Researcher: The target is an L,D-TPase catalytic domain-containing protein from Chloroflexota: MLRVYENGVEIRALPASTGIPPLHTPAFLGHIGRYASTIYGYGELADNAWYVLTARGNIYIHGAPYTLSEGIKVYKEIESLGVRPSSHGCIRLHPADAEWLTAWDPQSAPILITPLDLSKEW

The starting design is an 81-residue minibinder: QNFILPRDDGKNNGPSPEEARKEIIEAAAEMLGVDASEYADVIKSPDAKLFADLMKLFRDAWAKLVAEEEEEEEDGDENLV

Predicted starting complex, target first:
Amino acid sequence: MLRVYENGVEIRALPASTGIPPLHTPAFLGHIGRYASTIYGYGELADNAWYVLTARGNIYIHGAPYTLSEGIKVYKEIESLGVRPSSHGCIRLHPADAEWLTAWDPQSAPILITPLDLSKEW
Amino acid sequence: QNFILPRDDGKNNGPSPEEARKEIIEAAAEMLGVDASEYADVIKSPDAKLFADLMKLFRDAWAKLVAEEEEEEEDGDENLV
Repeated sequence: MLRVYENGVEIRALPASTGIPPLHTPAFLGHIGRYASTIYGYGELADNAWYVLTARGNIYIHGAPYTLSEGIKVYKEIESLGVRPSSHGCIRLHPADAEWLTAWDPQSAPILITPLDLSKEW
Repeated sequence: QNFILPRDDGKNNGPSPEEARKEIIEAAAEMLGVDASEYADVIKSPDAKLFADLMKLFRDAWAKLVAEEEEEEEDGDENLV
């Protein structure tokens, strides 16, 4: 879950999926940085990307990754959102939730990423 | 003030504002290796500026810890997705 707080009040709880071990998303305290409307990595596209940190590579919050088939987006691993880690390190949201987050404008917002429980089977 | 906290291991009915501040502050304090009881006044206060100022202090402390560790690691330039 990506929980969004405004003035100390939780205004959203967005189902999210982070990096799957051994590619797990690291613990982090910082701020959300730059925006990119679309990013590319691992042969996939992802929309509404907000930079968070660099570890092994650039980690963003973004919409679920997709490929294009005849100009149509084919989303990957939507079923993992809010259930289990599935990414290469980024924080994945449902595409509609990533659009909501972008409209809310998280630029420079504080972010806290807690450690993944590695004692659990993922 | 905007804040994002990225994980929940189960369902909840949404915390009260005080419970939310407590949860966030306790998690951040644990990551930094400091005692969360020192921030009880911020947890209990509805003043959003006190909370935001504390989160800035926590971020700055974390950045120093990570900077010390980064001298020993190499990072790539690619997007992880």

How does it sit?

Modeller: Every structure and binding change here is a computed prediction, not a measurement. The binder's opening strand sets Ile4 among target Leu2, Val4, Ile32, Trp104 and Ile111. Its first and third helices cover the surface around target Leu29, and its tail runs past target Asn58 and His88. Each candidate is made from, and compared with, the template, meaning the best design so far.

Researcher: What about tyrosine in place of Val81? The valine touches target Gly41 and Pro65, and its backbone bonds to His88.

Modeller: That gives a predicted loss. The candidate has no reliable placement; perhaps the ring is too bulky for this site.

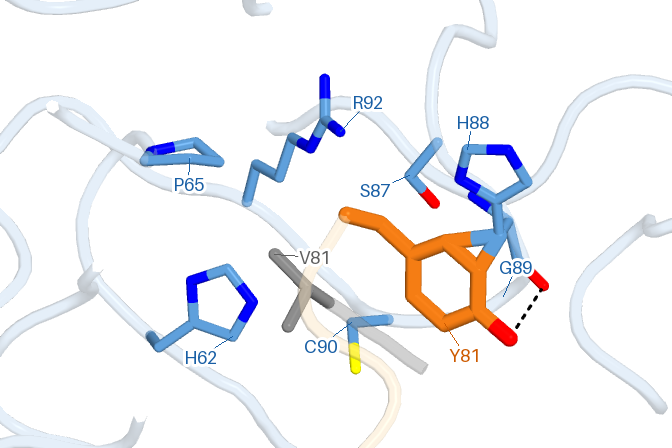
Tyrosine (orange) in place of Val81 (gray), with target His62, Pro65 and His88 in blue. Dashes in these pictures mark polar contacts in a single prediction; the text goes by what most predictions agree on, which may be fewer bonds.

Researcher: And glutamate in place of both Asn13 and Asp75? Asn13 has no steady partner, while Asp75 rests against target Thr54.

Modeller: Predicted binding is about level, so the template stays. Glu13 remains free and Glu75 still meets Thr54, as might be expected when one acid replaces another.

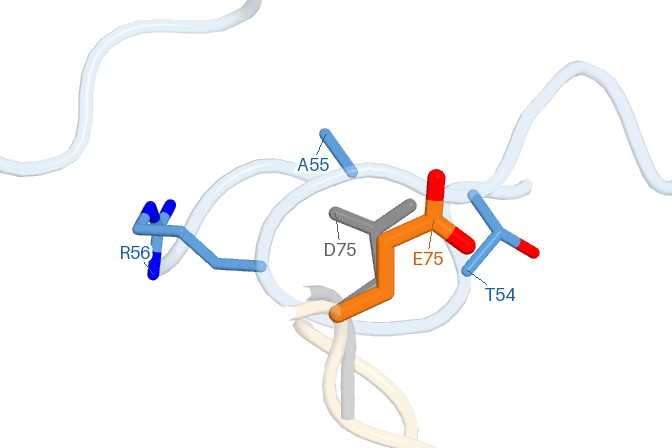
Glutamate in place of Asp75, with target Thr54, Ala55 and Arg56.

Researcher: Take lysine in place of Leu32 with tyrosine in place of Phe58. These helix residues both meet target Leu29, Phe58 only faintly.

Modeller: The predicted loss is large, and the pose becomes uncertain. A charge or hydroxyl may disturb hydrophobic packing here, though the two effects cannot be separated.

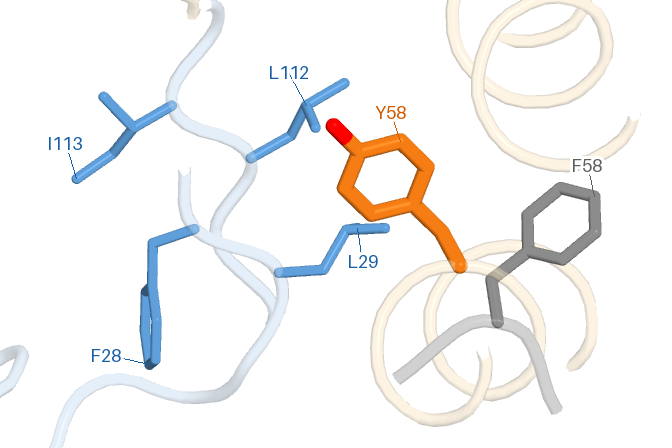
Tyrosine in place of Phe58, overlaid on the template's pose near target Phe28 and Leu29.

Researcher: How about glutamine in place of Asn2, a strand residue without steady contacts, and isoleucine in place of Ala28, which touches target Leu29 from the first helix?

Modeller: The prediction hardly moves, and neither is kept. Gln2 forms backbone bonds with target Thr114 and Ile28 also reaches target Leu112, but binder Ile4 loses target Leu2, possibly offsetting those additions.

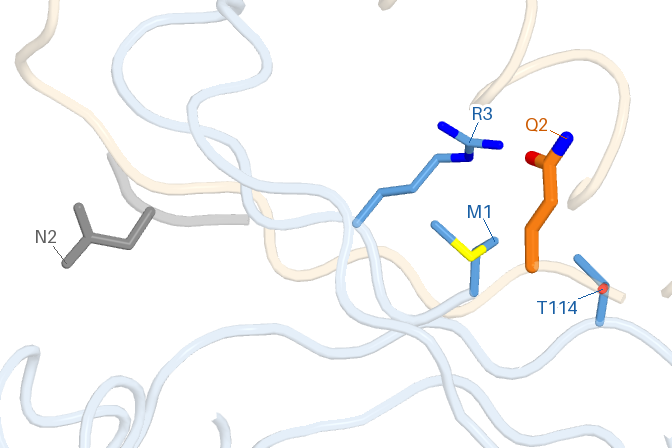
Glutamine in place of Asn2 near target Met1, Arg3 and Thr114, with the template overlaid on the candidate's pose.

Researcher: In the tail, what of threonine in place of Asp75, beside target Thr54, and isoleucine in place of Leu80? That leucine nestles among target Arg56 to Ile59, His88 and Gly89.

Modeller: A loss is predicted, with no dependable pose. Both new side chains branch next to the backbone, which might hinder the tail's close fit.

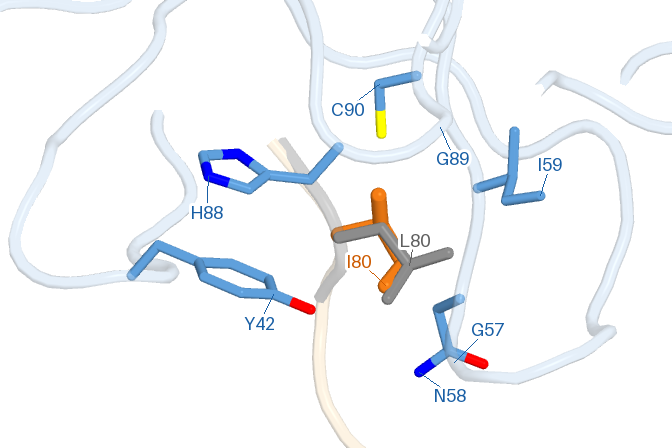
Isoleucine in place of Leu80, with target Asn58, Ile59 and His88.

Researcher: Suppose the first helix has tyrosine in place of Ala27 and aspartate in place of Ala28. Ala27 grazes target Leu112 and Thr114; Ala28 meets target Leu29.

Modeller: This pair brings a predicted loss. Its placement is unresolved, but a big ring could crowd the helix, and a carboxylate is a poor partner for leucine.

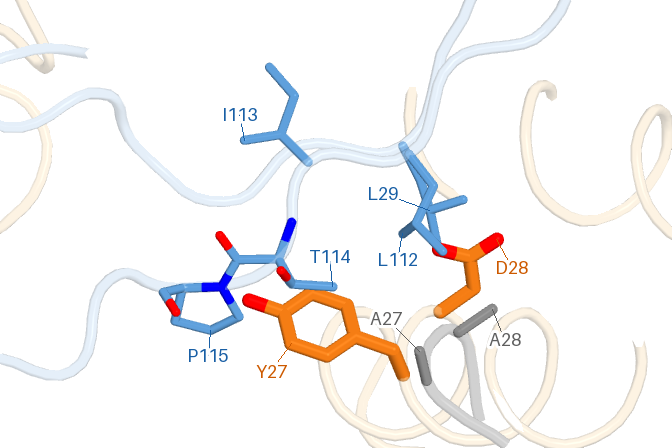
Tyrosine and aspartate in place of Ala27 and Ala28, overlaid on the template's pose near target Leu29 and Leu112.

Researcher: What about leucine in place of Ile4, in the hydrophobic cluster by target Trp104, with methionine in place of Ala28, by target Leu29?

Modeller: A large predicted loss follows, and no trustworthy pose emerges. The cluster may need isoleucine's particular shape, or methionine may be too long where isoleucine seems tolerated at position 28.

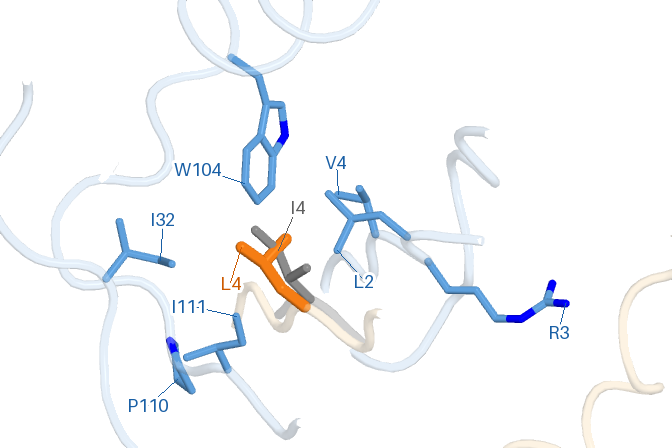
Leucine in place of Ile4, with target Leu2, Ile32, Trp104 and Ile111.

Researcher: And glutamate in place of both Pro6 and Asp75? They touch target Leu112 and Thr54, respectively.

Modeller: That is a predicted gain, and both enter the template. Glu6 pairs its backbone with target Leu112 and Thr114 and lies against Leu2, Thr18, Ile91 and Ile113. Glu75 only brushes target Thr54 and Ala55. Replacing proline supplies a backbone NH for strand pairing, a plausible reason, although that substitution never appears alone.

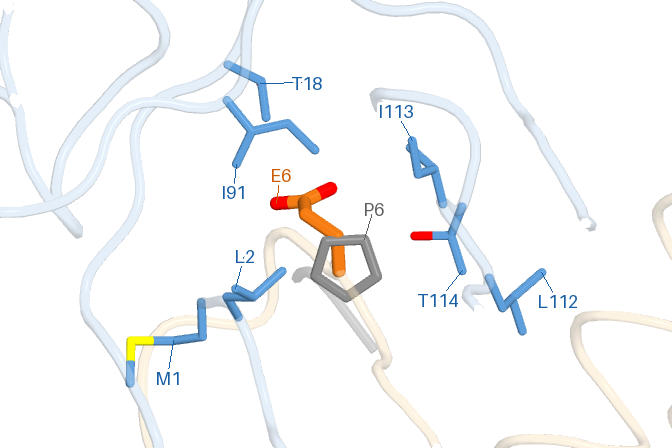
Glutamate in place of Pro6, with target Leu2, Leu112, Ile113 and Thr114.

Researcher: What about leucine in place of both Phe3 and Asp8? In this template, Phe3 pairs backbones with target Tyr5 and contacts Tyr5, Pro110 and Leu112; Asp8 meets target Leu116 and Trp122.

Modeller: The result is a predicted loss. The pose shifts: Leu3 pairs with target Met1 and Arg3, while Leu8 just skims target Asn7. The aromatic ring may help keep the strand aligned.

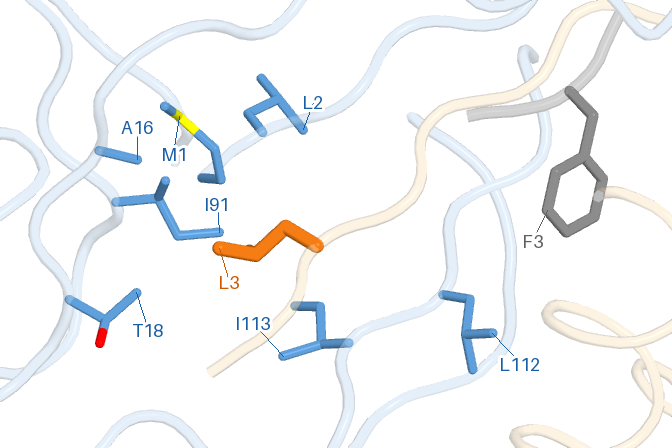
Leucine in place of Phe3 near target Leu2, Thr18 and Ile91, with the template overlaid on the candidate's pose.

Researcher: How does histidine in place of Gly14 fare? That loop glycine scarcely reaches target Glu10.

Modeller: It yields a large predicted gain and joins the template. His14 hydrogen-bonds to Glu10, and the backbone of binder Asn13 bonds to target Arg3. Giving a flexible position a polar side chain probably helps settle the loop.

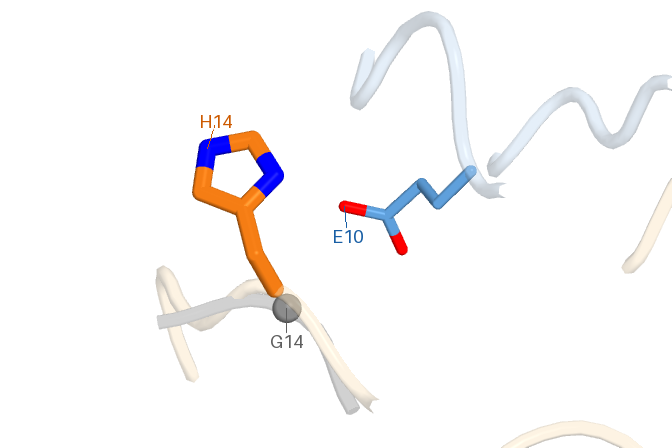
Histidine in place of Gly14, with target Glu10.

Researcher: And asparagine in place of Val81? The valine still touches target Gly41 and Pro65, with backbone bonds to His88 and Arg92.

Modeller: Predicted binding is essentially unchanged, so valine stays. Asn81 meets target Ile39 and Gly41 and bonds to the Glu44 backbone, but gives up Pro65 and His88, apparently an even trade.

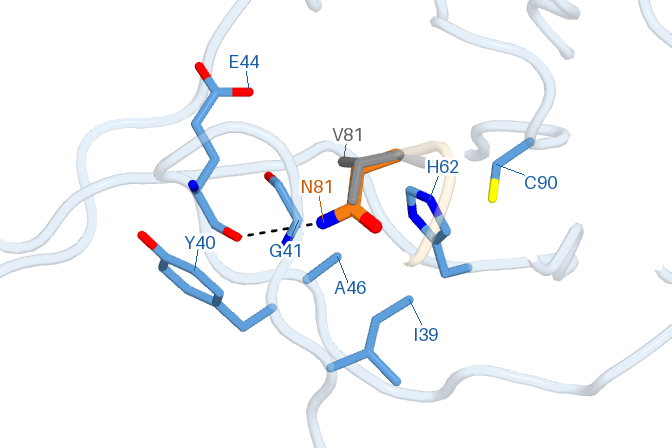
Asparagine in place of Val81, with target Ile39, Gly41 and Glu44.

Researcher: Consider lysine in place of Phe3 and isoleucine in place of Arg7. Phe3 lies against target Pro110 and Leu112; Arg7 pairs with target Met1 and touches Thr114.

Modeller: Together they give a predicted loss. The binder shifts, with Lys3 turning to target Trp104 and Asp105, and Ile7 pairing with target Leu112 and Thr114. Losing the ring's hydrophobic packing could let the strand slip.

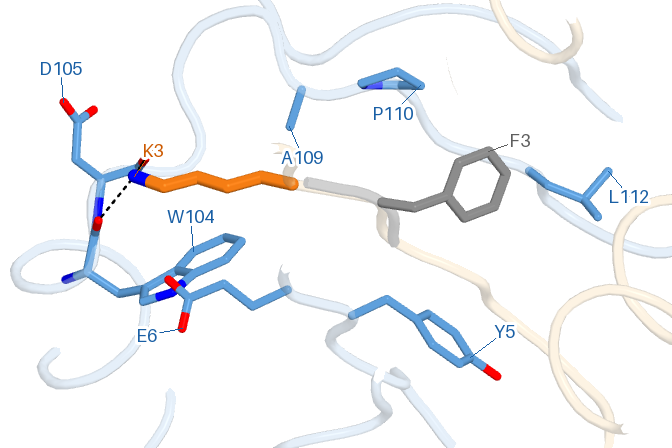
Lysine in place of Phe3, with target Tyr5, Trp104 and Asp105.

Researcher: What of serine in place of Pro17 and isoleucine in place of Met31, in the first helix? Pro17 grazes target Gly8 and Val9; Met31 spans target Ala27, Phe28, Leu29, Leu112 and Pro115.

Modeller: Here the predicted loss is large. Ser17 only brushes Gly8, and Ile31 trades target Ala27, Phe28 and Pro115 for Ile113 and Thr114. Binder Phe3 also loses its packing. Methionine's reach may matter, though so may the proline.

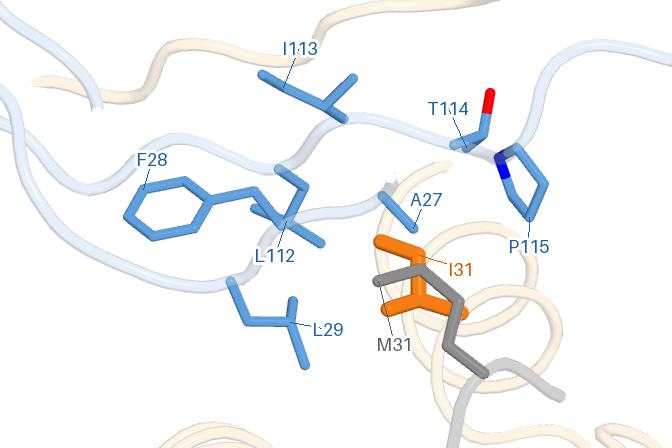
Isoleucine in place of Met31, with target Phe28, Leu29, Leu112 and Pro115.

Researcher: And methionine in place of Phe3 with glutamine in place of Glu6? Phe3 pairs with target Tyr5, and Glu6 with target Leu112 and Thr114.

Modeller: The candidate shows a large predicted loss. In a shifted pose, Met3 takes Glu6's site by target Leu2, Thr18, Ile91 and Ile113, and Gln6 pairs with target Pro110. Leucine at position 3 moves likewise, suggesting that aliphatic side chains there favor another alignment.

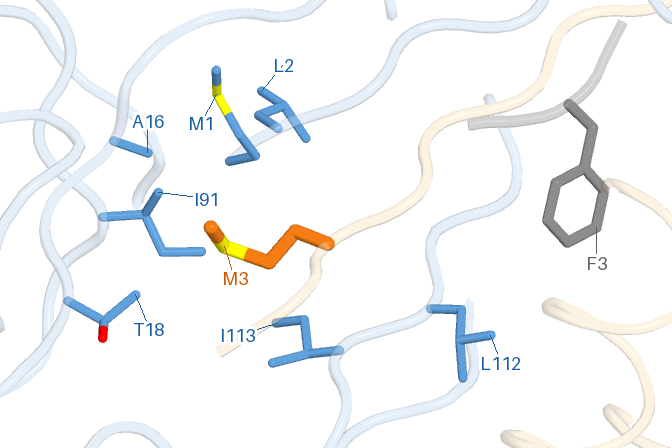
Methionine in place of Phe3 near target Leu2, Ile91 and Ile113, with the template overlaid on the candidate's pose.

Researcher: How about isoleucine in place of Ala48 and alanine in place of Leu57? Neither of these third-helix residues steadily touches the target.

Modeller: A gain is predicted, and the template takes both. Ile48 reaches target Asn7, binder Leu5 now rests against target Arg3, and Ala57 has no steady partner. The larger side chain may extend the interface, but an indirect effect of Ala57 remains possible.

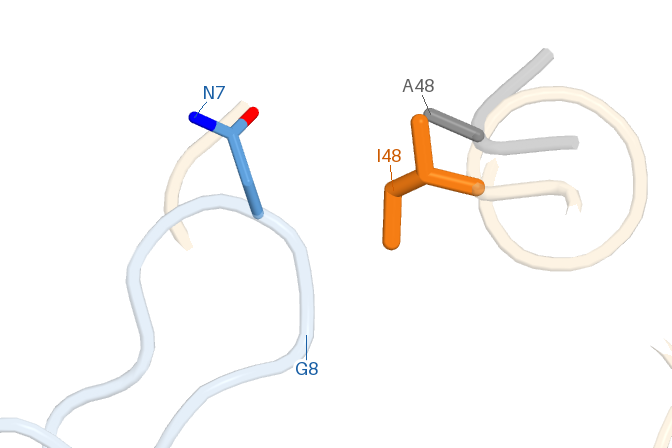
Isoleucine in place of Ala48, with target Asn7 and Gly8.

Researcher: And isoleucine in place of Arg7 with glutamate in place of Asn13? Their backbones bond to target Met1 and Arg3, respectively.

Modeller: There is no appreciable predicted change, so neither is adopted. Glu13 keeps its bond, while Ile7 pairs with target Leu112 and Thr114 and touches Leu2, Ile91 and Ile113. This tolerance hints that lysine explains the loss when Ile7 accompanies Lys3.

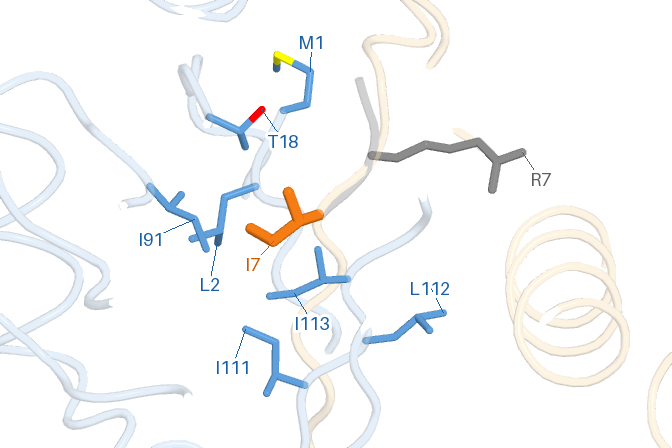
Isoleucine in place of Arg7, with target Met1, Leu2, Ile91 and Ile113.

Researcher: Which design is best overall?

Modeller: The one carrying Glu6, His14, Ile48, Ala57 and Glu75, a large predicted gain over the start with a confidently modelled interface: QNFILERDDGKNNHPSPEEARKEIIEAAAEMLGVDASEYADVIKSPDIKLFADLMKAFRDAWAKLVAEEEEEEEEGDENLV

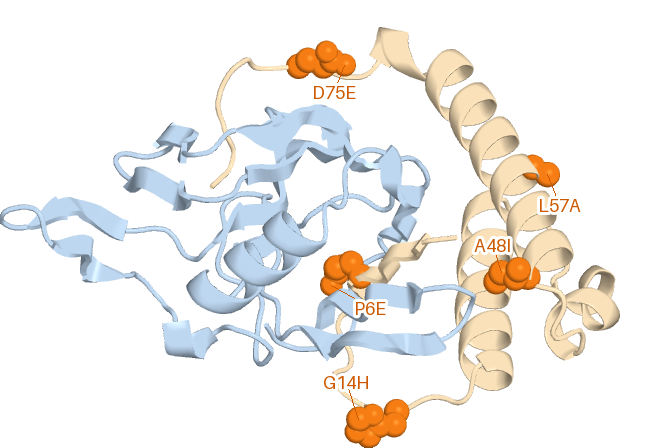
The final complex, with the target pale blue, the binder pale orange and substituted side chains as orange spheres.

Researcher: What does this target want from a binder?

Modeller: The predictions favor a strand that pairs with both the target's opening strand and its Pro110 to Thr114 stretch, using aromatic Phe3, branched Ile4 and glutamate rather than proline at position 6. They favor histidine at binder position 14, although its bond to target Glu10 is not evident in the final model. On the helices, flexible Met31 and aromatic Trp62 cover the patch around target Phe28, and bulky Ile48 reaches target Asn7. The tail holds through backbone bonds, polar Asn79, hydrophobic Leu80 and a compact residue at 81.

They disfavor tyrosine at 81 and, on evidence from paired substitutions only, replacing Phe3, putting charge beside target Leu29, or exchanging Ile4, Met31 or Leu80 even for similar hydrophobic residues.